The target is a response regulator receiver domain-containing protein from Dinghuibacter, possibly one domain of it: MQNKIQIAIIDDDKIFQLITNKTLNTIDLVGHIWQFYNGEEALMYLQDHAAQPDALPDIILLDINMPVVDGWTFLKDYFPLHSQLSKPISIHMVSSSIDPKDIERATGTPLVQEYIIKPITKDKILDVIRQKMEQLEA

The starting design is a 94-residue minibinder: QASSDDLESLLADLYRLYEQFKRAGDREGIELAEELLEALLNGSDADRFLRAYRRLRRYYRRHRNRRRYRSMRRYAYRFFRRFRRWLRRYRRHH

Backbone model:
């Protein structure tokens, strides 16, 4: 059975959600796509499906600036959850912020694989997917 | 090097313009860019593309000399030229 990469987008920006979803649908390696418009919604879903690897993403594209639960609060609450998940999830932050403090904070956060400045290109999305597939090959 | 007028390239430039309006806190610029982005991404007709394009271009030209818009001039110039070319081709086929 050929494995496809499952991806979640966590971002309150409807335009980013629409563009990124359309780009992902052009990539044969991509399976299911979850679209979460806030961090709380995403955390609840991950908690409810922690023991079901087929219902979990392989990659999370995480925005910083979101209402209610922002990207940093998401990571704080995600940290105790991640050890309970039935498979490893790679978190890539995707943000409009070019603030060196945000970049430095992301670099210092062990669960964050990468900090990507918006917009995210198809080539960059392919790099993210390829990186995850190499991790799964081992 | 080849310049691309395909829809993916146009959407990338328009998205950069949208992000720059957001950084500037420009509510009207945001709404106008969103309208064109939504039309292109959801597959509208040429008349809607043209109307949304003209509204965005008119707004941008009215405000382009303000200091807060200096960083977006490169992307805006490229987008408006390329979109006009793309739209002419689109209308020939639709």
């Amino acid at each position: 059975m050929q494995n496809k990469i499952q991806i979640a987008i966590i971002d309150d920006d409807k335009i980013f959600q629409l563009i990124t979803n359309k780009t992902l649908n052009t990539i044969d390696l991509v399976g299911h796509i979850w679209q979460f418009y806030n961090g709380e919604e995403a955390l609840m879903y991950l908690q409810d499906h922690a023991a079901q690897p087929d219902a979990l993403p392989d990659i999370i594209l995480l925005d910083i600036n979101m209402p209610v639960v922002d990207g940093w609060t998401f990571l704080k609450d995600y940290f105790p959850l991640h050890s309970q998940l039935s498979k490893p999830i790679s978190i890539h932050m995707v943000s409009s912020s070019i603030d060196p403090k945000d970049i430095e904070r992301a670099t210092g956060t062990p669960l964050v694989q990468e900090y990507i400045i918006k917009p995210i290109t198809k080539d960059k999305i392919l790099d993210v997917i390829r990186q995850k597939m190499e991790q799964l090959e081992a | 090097q080849a310049s691309s007028d395909d829809l993916e390239s146009l959407l990338a430039d328009l998205y950069r313009l949208y992000e720059q309006f957001k950084r500037a806190g420009d509510r009207e610029g945001i709404e106008l860019a969103e309208e064109l982005l939504e039309a292109l991404l959801n597959g509208s007709d040429a008349d809607r593309f043209l109307r949304a394009y003209r509204r965005l271009r008119r707004y941008y030209r009215r405000h382009r000399n303000r200091r807060r818009y200096r960083s977006m001039r490169r992307y805006a110039y490229r987008f408006f030229r390329r979109f006009r070319r793309w739209l002419r081709r689109y209308r020939r086929h639709h």

The site combines a hydrophobic helical patch (target Ile15, Phe16, Leu18 and Ile19, bordered by Lys22) with loops carrying target Asp13, Ser96 and Pro119. The binder meets it with its first two helices. All structures and binding outcomes here are predicted, not measured. Each step edits the incumbent, the best design so far, and residues are the binder's unless assigned to the target.

Step 1 puts valine in place of Leu11 and isoleucine in place of both Leu36 and Leu37. Of these, only Leu37 steadily touches the target, at Ile15. Predicted binding is greatly improved, and all three edits carry forward. Val11 and Ile37 both reach target Ile19, suggesting that β-branched side chains fit this patch better, although Arg23 loses its hydrogen bond to the target's Ser96 backbone.

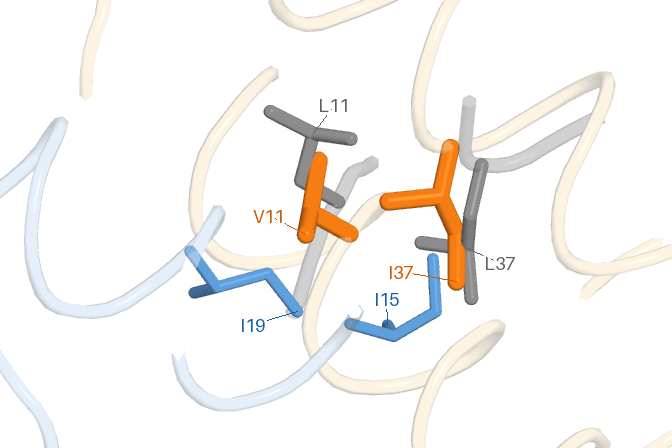
Val11 and Ile37 beside target Ile15 and Ile19, with old side chains gray, new ones orange and target residues blue. The close-ups each come from a single predicted structure, whose polar contacts are dashed; the text counts only contacts that most of the models share.

Step 2 tries arginine in place of Tyr15, leucine in place of Arg23 and valine in place of Leu41. Tyr15 hydrogen-bonds to target Asp13 and lies against Ile15, Phe16, Ile19, Lys118 and Pro119. Arg23 grazes target Ser96, and Leu41 covers target Leu18, Ile19 and Lys22. The variant underperforms badly in silico and cannot be placed reliably. Trading a well-surrounded ring for a charge is a plausible cause.

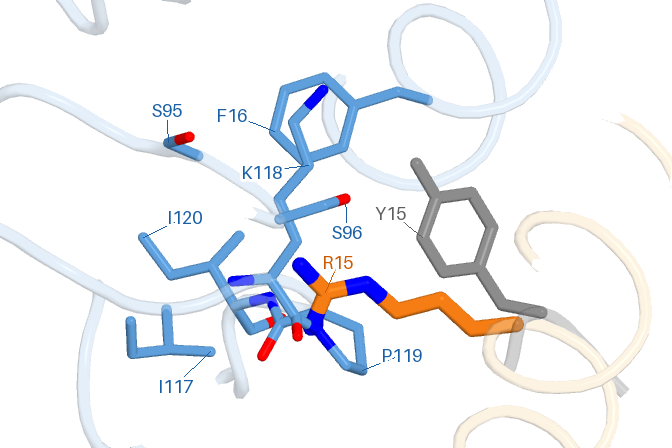
Arginine in place of Tyr15, overlaid on the earlier pose near target Phe16, Lys118 and Pro119.

Step 3 brings lysine in place of Arg27, threonine in place of Glu38 and methionine in place of Leu41. Arg27 has no steady partner, Glu38 skims target Ile15 and Leu18, and Leu41 sits as before. The set is predicted to be helpful and becomes the incumbent. Thr38 settles against target Leu18, Met41 keeps leucine's partners, and Glu8 gains target Thr121. Threonine probably suits this nonpolar surface better than a carboxylate.

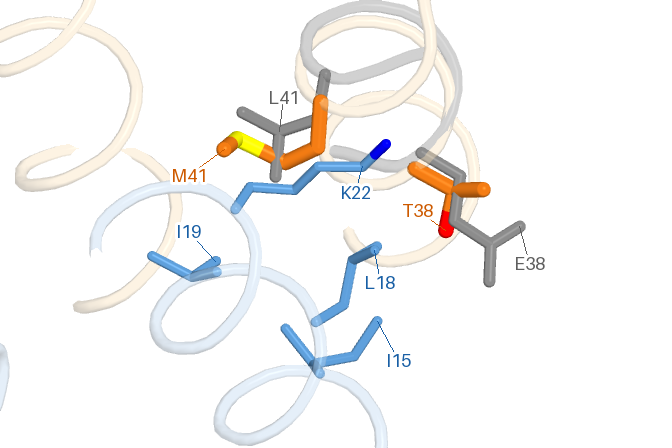
Met41 and Thr38 near target Ile15, Leu18, Ile19 and Lys22.

Step 4 has leucine in place of Glu8, threonine in place of Val11 and aspartate in place of Glu34. Glu8 touches target Thr121 and hydrogen-bonds to the Lys122 backbone, while Val11 and Glu34 meet target Ile19 and Ile15, respectively. The result is far inferior by the score, with no dependable pose. A hydroxyl against target Ile19 may be costly.

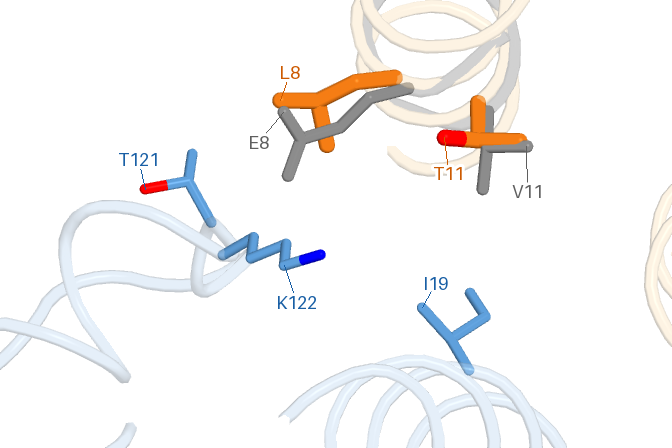
Leu8 and Thr11, overlaid on the earlier pose near target Ile19, Thr121 and Lys122.

Step 5 uses methionine in place of Glu8 and phenylalanine in place of both Val11 and Met41, the latter two being neighbors of target Ile19. Predicted binding is sharply reduced. Met8 moves to target Lys22, Thr23 and Thr26, Phe11 meets Lys22, and Phe41 retains only Leu18. Neither ring reaches target Ile19, perhaps because they are too bulky.

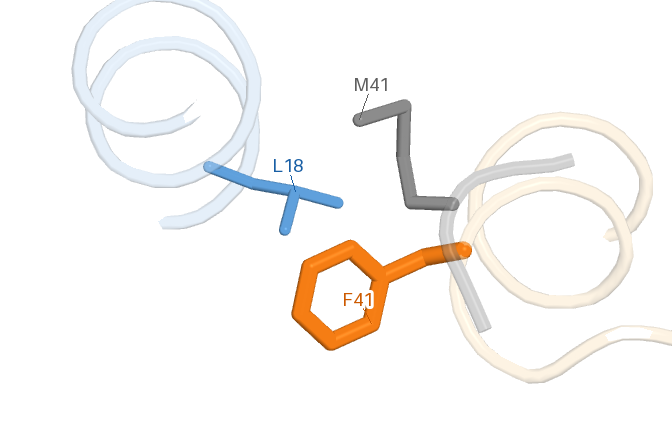
Phenylalanine in place of Met41 beside target Leu18, with the old binder overlaid on the new pose.

Step 6 introduces aspartate in place of both Glu8 and Lys22, and leucine in place of Glu19. Glu8 holds the target's Lys122 backbone, Lys22 forms a salt bridge with target Asp13, and Glu19 lies near that same acid. The combination is predicted to be harmful. Leu19 gains target Ser96, but Asp8 only brushes target Lys122 and Asp22 has no steady partner. Losing the salt bridge likely matters.

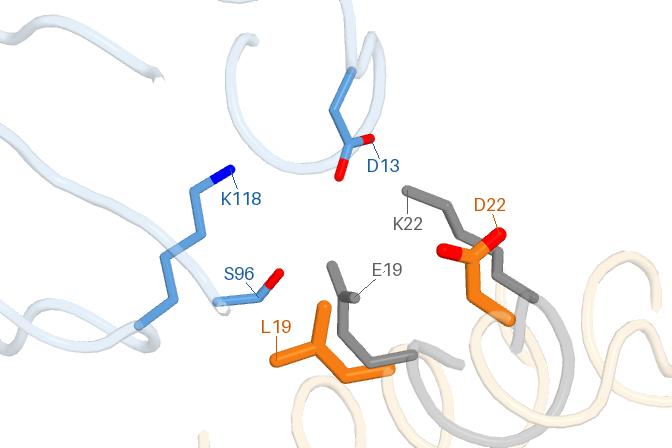
Leu19 and Asp22 near target Asp13, Ser96 and Lys118.

Step 7 tests aspartate in place of Glu8, glutamate in place of Arg16 and leucine in place of Ile37. Glu8 sits at target Thr121 and Lys122, Arg16 grazes target Pro119, and Ile37 spans target Ile15 and Ile19. It underperforms in silico. Glu16 rests on target Pro119, but Asp8 disengages, Leu37 loses target Ile19, and Tyr15 no longer bonds to target Asp13. Thinner coverage of the patch may contribute.

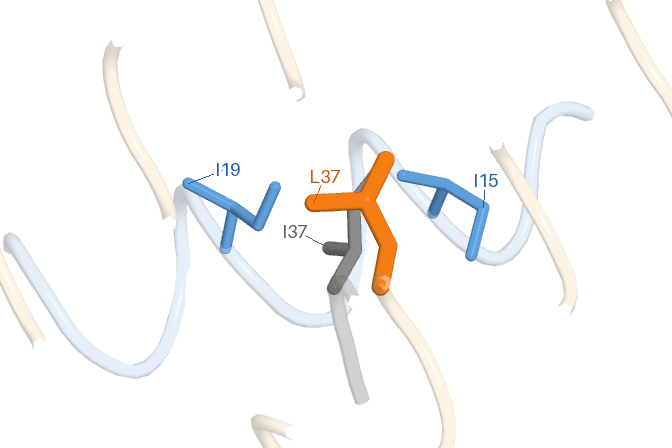
Leucine in place of Ile37 beside target Ile15 and Ile19.

Step 8 puts valine in place of Ala12, asparagine in place of Glu19 and arginine in place of Glu34. The old residues lie by target Pro119 (lightly), Asp13 and Ile15, respectively. Predicted binding is reduced. Val12 meets target Pro119, Asn19 hydrogen-bonds to target Ser96, and Arg34 keeps target Ile15, so the contacts do not explain the loss.

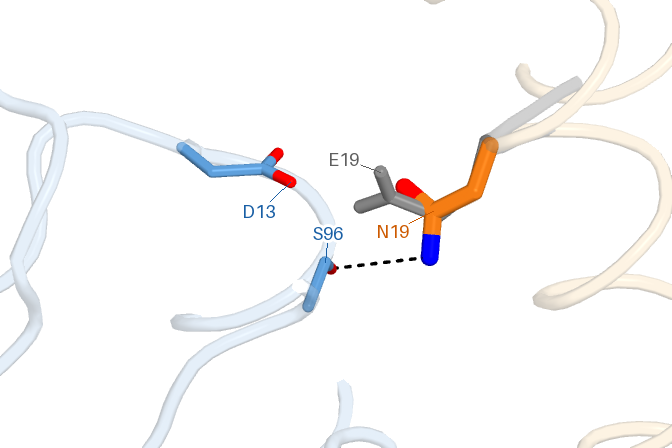
Asparagine in place of Glu19 near target Asp13 and Ser96.

Step 9 tries aspartate in place of Val11, histidine in place of Tyr18 and glutamate in place of Met41. Val11 and Met41 flank target Ile19, while Tyr18 hydrogen-bonds to target Asp13 and touches Ile15. The edits are predicted to be very harmful, leaving the pose uncertain. Burying acids against a hydrophobic patch is probably too expensive.

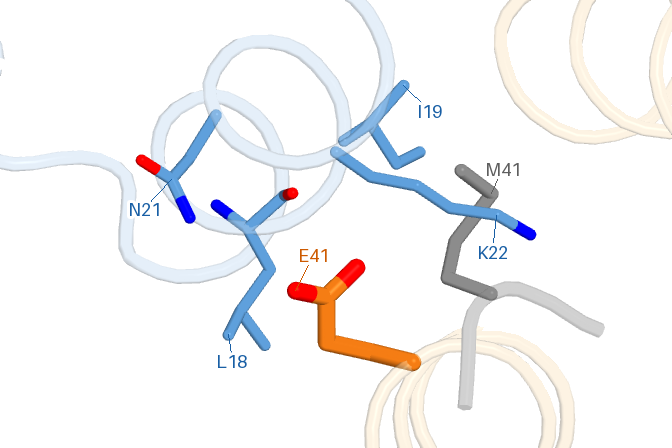
Glutamate in place of Met41 near target Leu18, Ile19, Asn21 and Lys22.

Step 10 has tryptophan in place of Val11, methionine in place of Arg16 and glycine in place of Glu19, positions facing target Ile19, Pro119 and Asp13, respectively. It is far inferior by the score, and no convincing complex emerges. Tryptophan may crowd the interface, and glycine may loosen the helix.

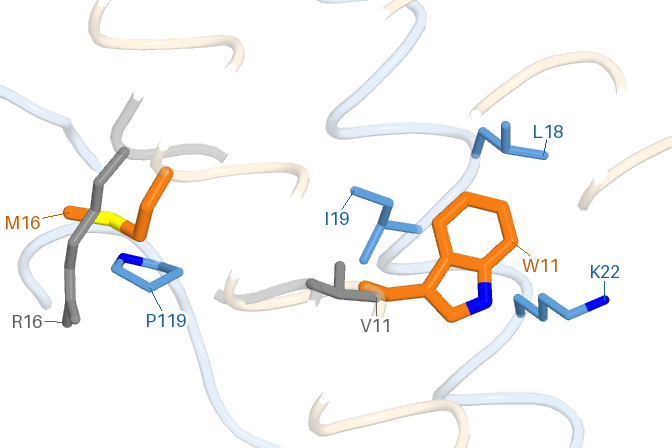
Trp11 and Met16 near target Leu18, Ile19, Lys22 and Pro119.

Step 11 brings alanine in place of Glu8 and aspartate in place of both Glu19 and Glu34, shortening side chains near target Lys122, Asp13 and Ile15, respectively. Predicted binding falls steeply, without a trustworthy pose. Aspartate favors helices less than glutamate, and would keep a like charge near target Asp13, so both effects may play a part.

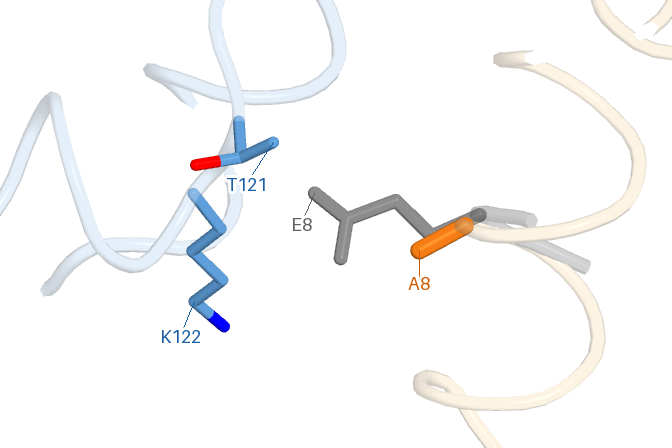
Alanine in place of Glu8, overlaid on the earlier pose near target Thr121 and Lys122.

Step 12 uses valine in place of Glu8, isoleucine in place of Val11 and aspartate in place of Asn42. Glu8 holds target Thr121 and Lys122, Val11 meets target Ile19, and Asn42 skims target Leu18 and Lys22. The variant underperforms heavily in silico. Ile11 keeps target Ile19, but Val8 and Asp42 lack steady partners and Thr38 leaves target Leu18. The interface seems to loosen at its edges.

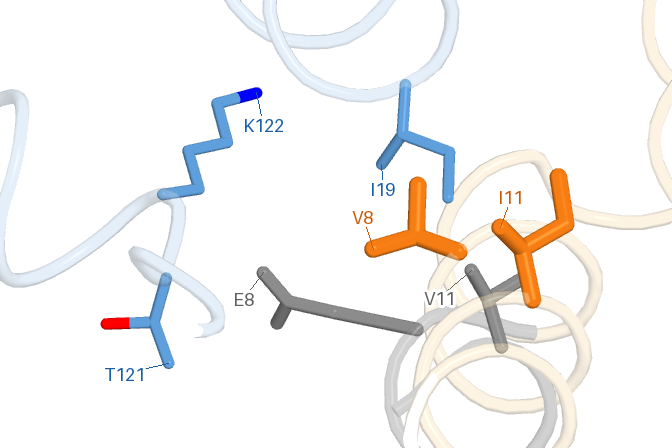
Val8 and Ile11 near target Ile19, Thr121 and Lys122.

Step 13 introduces lysine in place of Tyr18, tyrosine in place of Arg23 and valine in place of Asn42. Tyr18 engages target Asp13 and Ile15, while the others graze target Ser96 and Leu18/Lys22, respectively. Predicted binding is much reduced. Lys18 forms a salt bridge with target Asp13, but the binder shifts, pulling Val11 off target Ile19. Charge pairing apparently cannot replace the ring's packing.

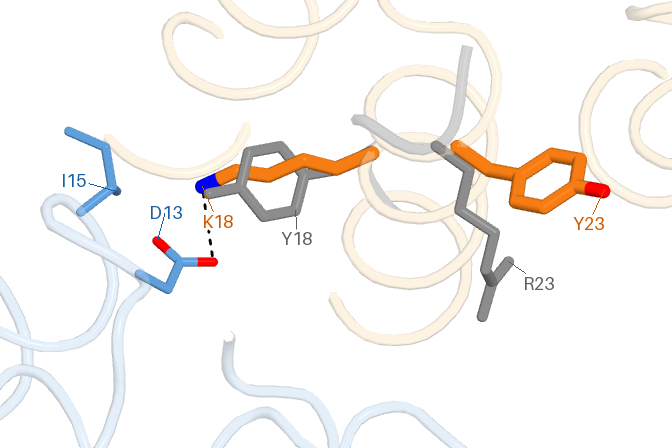
Lys18 and Tyr23 with target Asp13 and Ile15, the old binder overlaid on the new pose.

Step 14 tests leucine in place of Glu8, phenylalanine in place of Tyr15 and lysine in place of Arg23. Glu8 and Tyr15 hydrogen-bond to target Lys122 and Asp13, respectively, and Arg23 brushes target Ser96. The set is predicted to be harmless, but the incumbent stays. Phe15 keeps all of tyrosine's packing, suggesting the ring matters more than the hydroxyl. Leu8 finds target Thr23, and a new salt bridge from Asp5 to target Lys122 may compensate for Glu8.

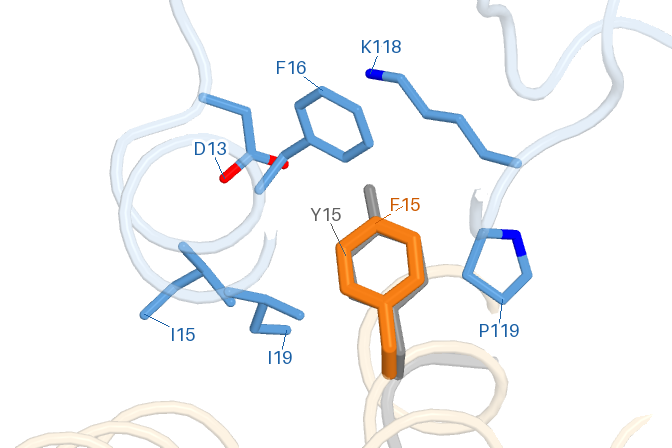
Phenylalanine in place of Tyr15 among target Asp13, Ile15, Phe16, Ile19, Lys118 and Pro119.

Step 15 puts alanine in place of Glu34, isoleucine in place of Leu40 and leucine in place of Met41. Glu34 touches target Ile15, Leu40 has no steady partner, and Met41 covers target Leu18, Ile19 and Lys22. It is inferior by the score. Local contacts largely survive, but Glu8 and Tyr15 lose their hydrogen bonds, hinting at a less favorable seating of the first helix.

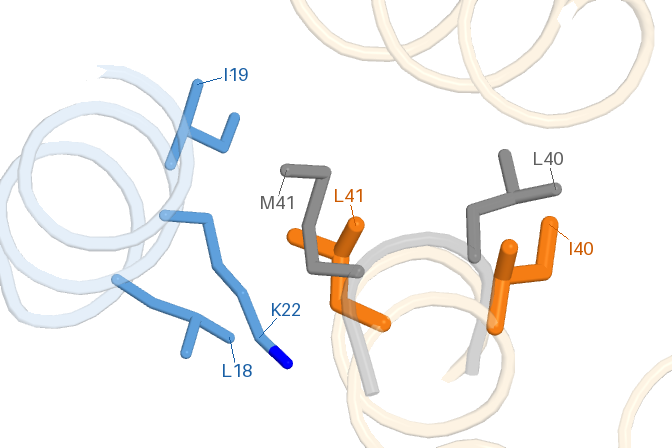
Leu41 and Ile40 near target Leu18, Ile19 and Lys22.

Step 16 has valine in place of Glu19, arginine in place of Glu31 and isoleucine in place of Arg57. Glu19 lies near target Asp13, and the others make no steady target contact. The variant outperforms in silico and becomes the incumbent. Val19 rests against target Ser96, whose backbone again bonds to Arg23. Removing charge repulsion may help, though leucine and asparagine also did that in losing combinations, so valine's shape or the other edits may count.

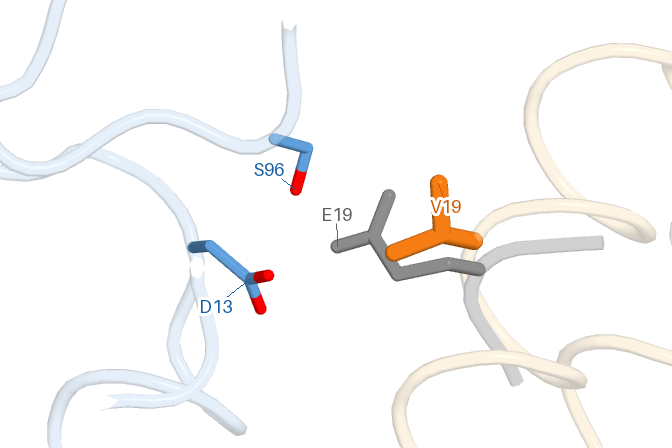
Valine in place of Glu19 near target Asp13 and Ser96.

Step 17 tries leucine in place of Met41, tyrosine in place of Asn42 and leucine in place of Phe49. Met41 covers target Leu18, Ile19 and Lys22, Asn42 skims that patch, and Phe49 has no steady target contact. Predicted binding is reduced. Tyr42 gains target Leu18 and Lys22, but Leu41 loses target Lys22 and Thr38 loses target Leu18, possibly through crowding.

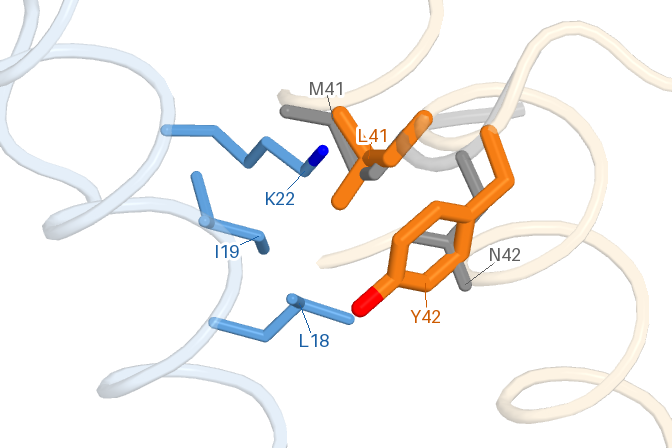
Leu41 and Tyr42 near target Leu18, Ile19 and Lys22.

The best design combines steps 1, 3 and 16, and is far superior to the start by the score, with a confidently predicted interface: QASSDDLESLVADLYRLYVQFKRAGDKEGIRLAEEIITALMNGSDADRFLRAYRRLIRYYRRHRNRRRYRSMRRYAYRFFRRFRRWLRRYRRHH

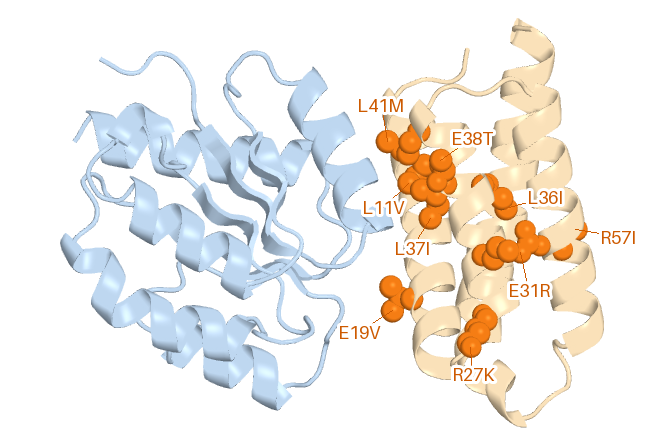
The final complex, target pale blue and binder pale orange, with side chains that differ from the start as orange spheres.

The predictions favor close nonpolar coverage of target Ile15, Leu18 and Ile19 by Val11, Ile37, Thr38 and Met41, with Glu34 alongside. They favor an aromatic ring at position 15, tyrosine or phenylalanine, reaching from that patch to target Pro119. Around target Asp13 they prefer Tyr18 and Lys22, with uncharged Val19 and the hydrogen bond of Arg23 at target Ser96. Glu8 secures the edge at target Lys122, although another acid may stand in.

They disfavor polar or aromatic side chains at position 11, valine, phenylalanine or glutamate at 41, loss of the rings at 15 and 18, and acids facing target Asp13. Because every step changes several residues at once, each single-position preference remains an inference.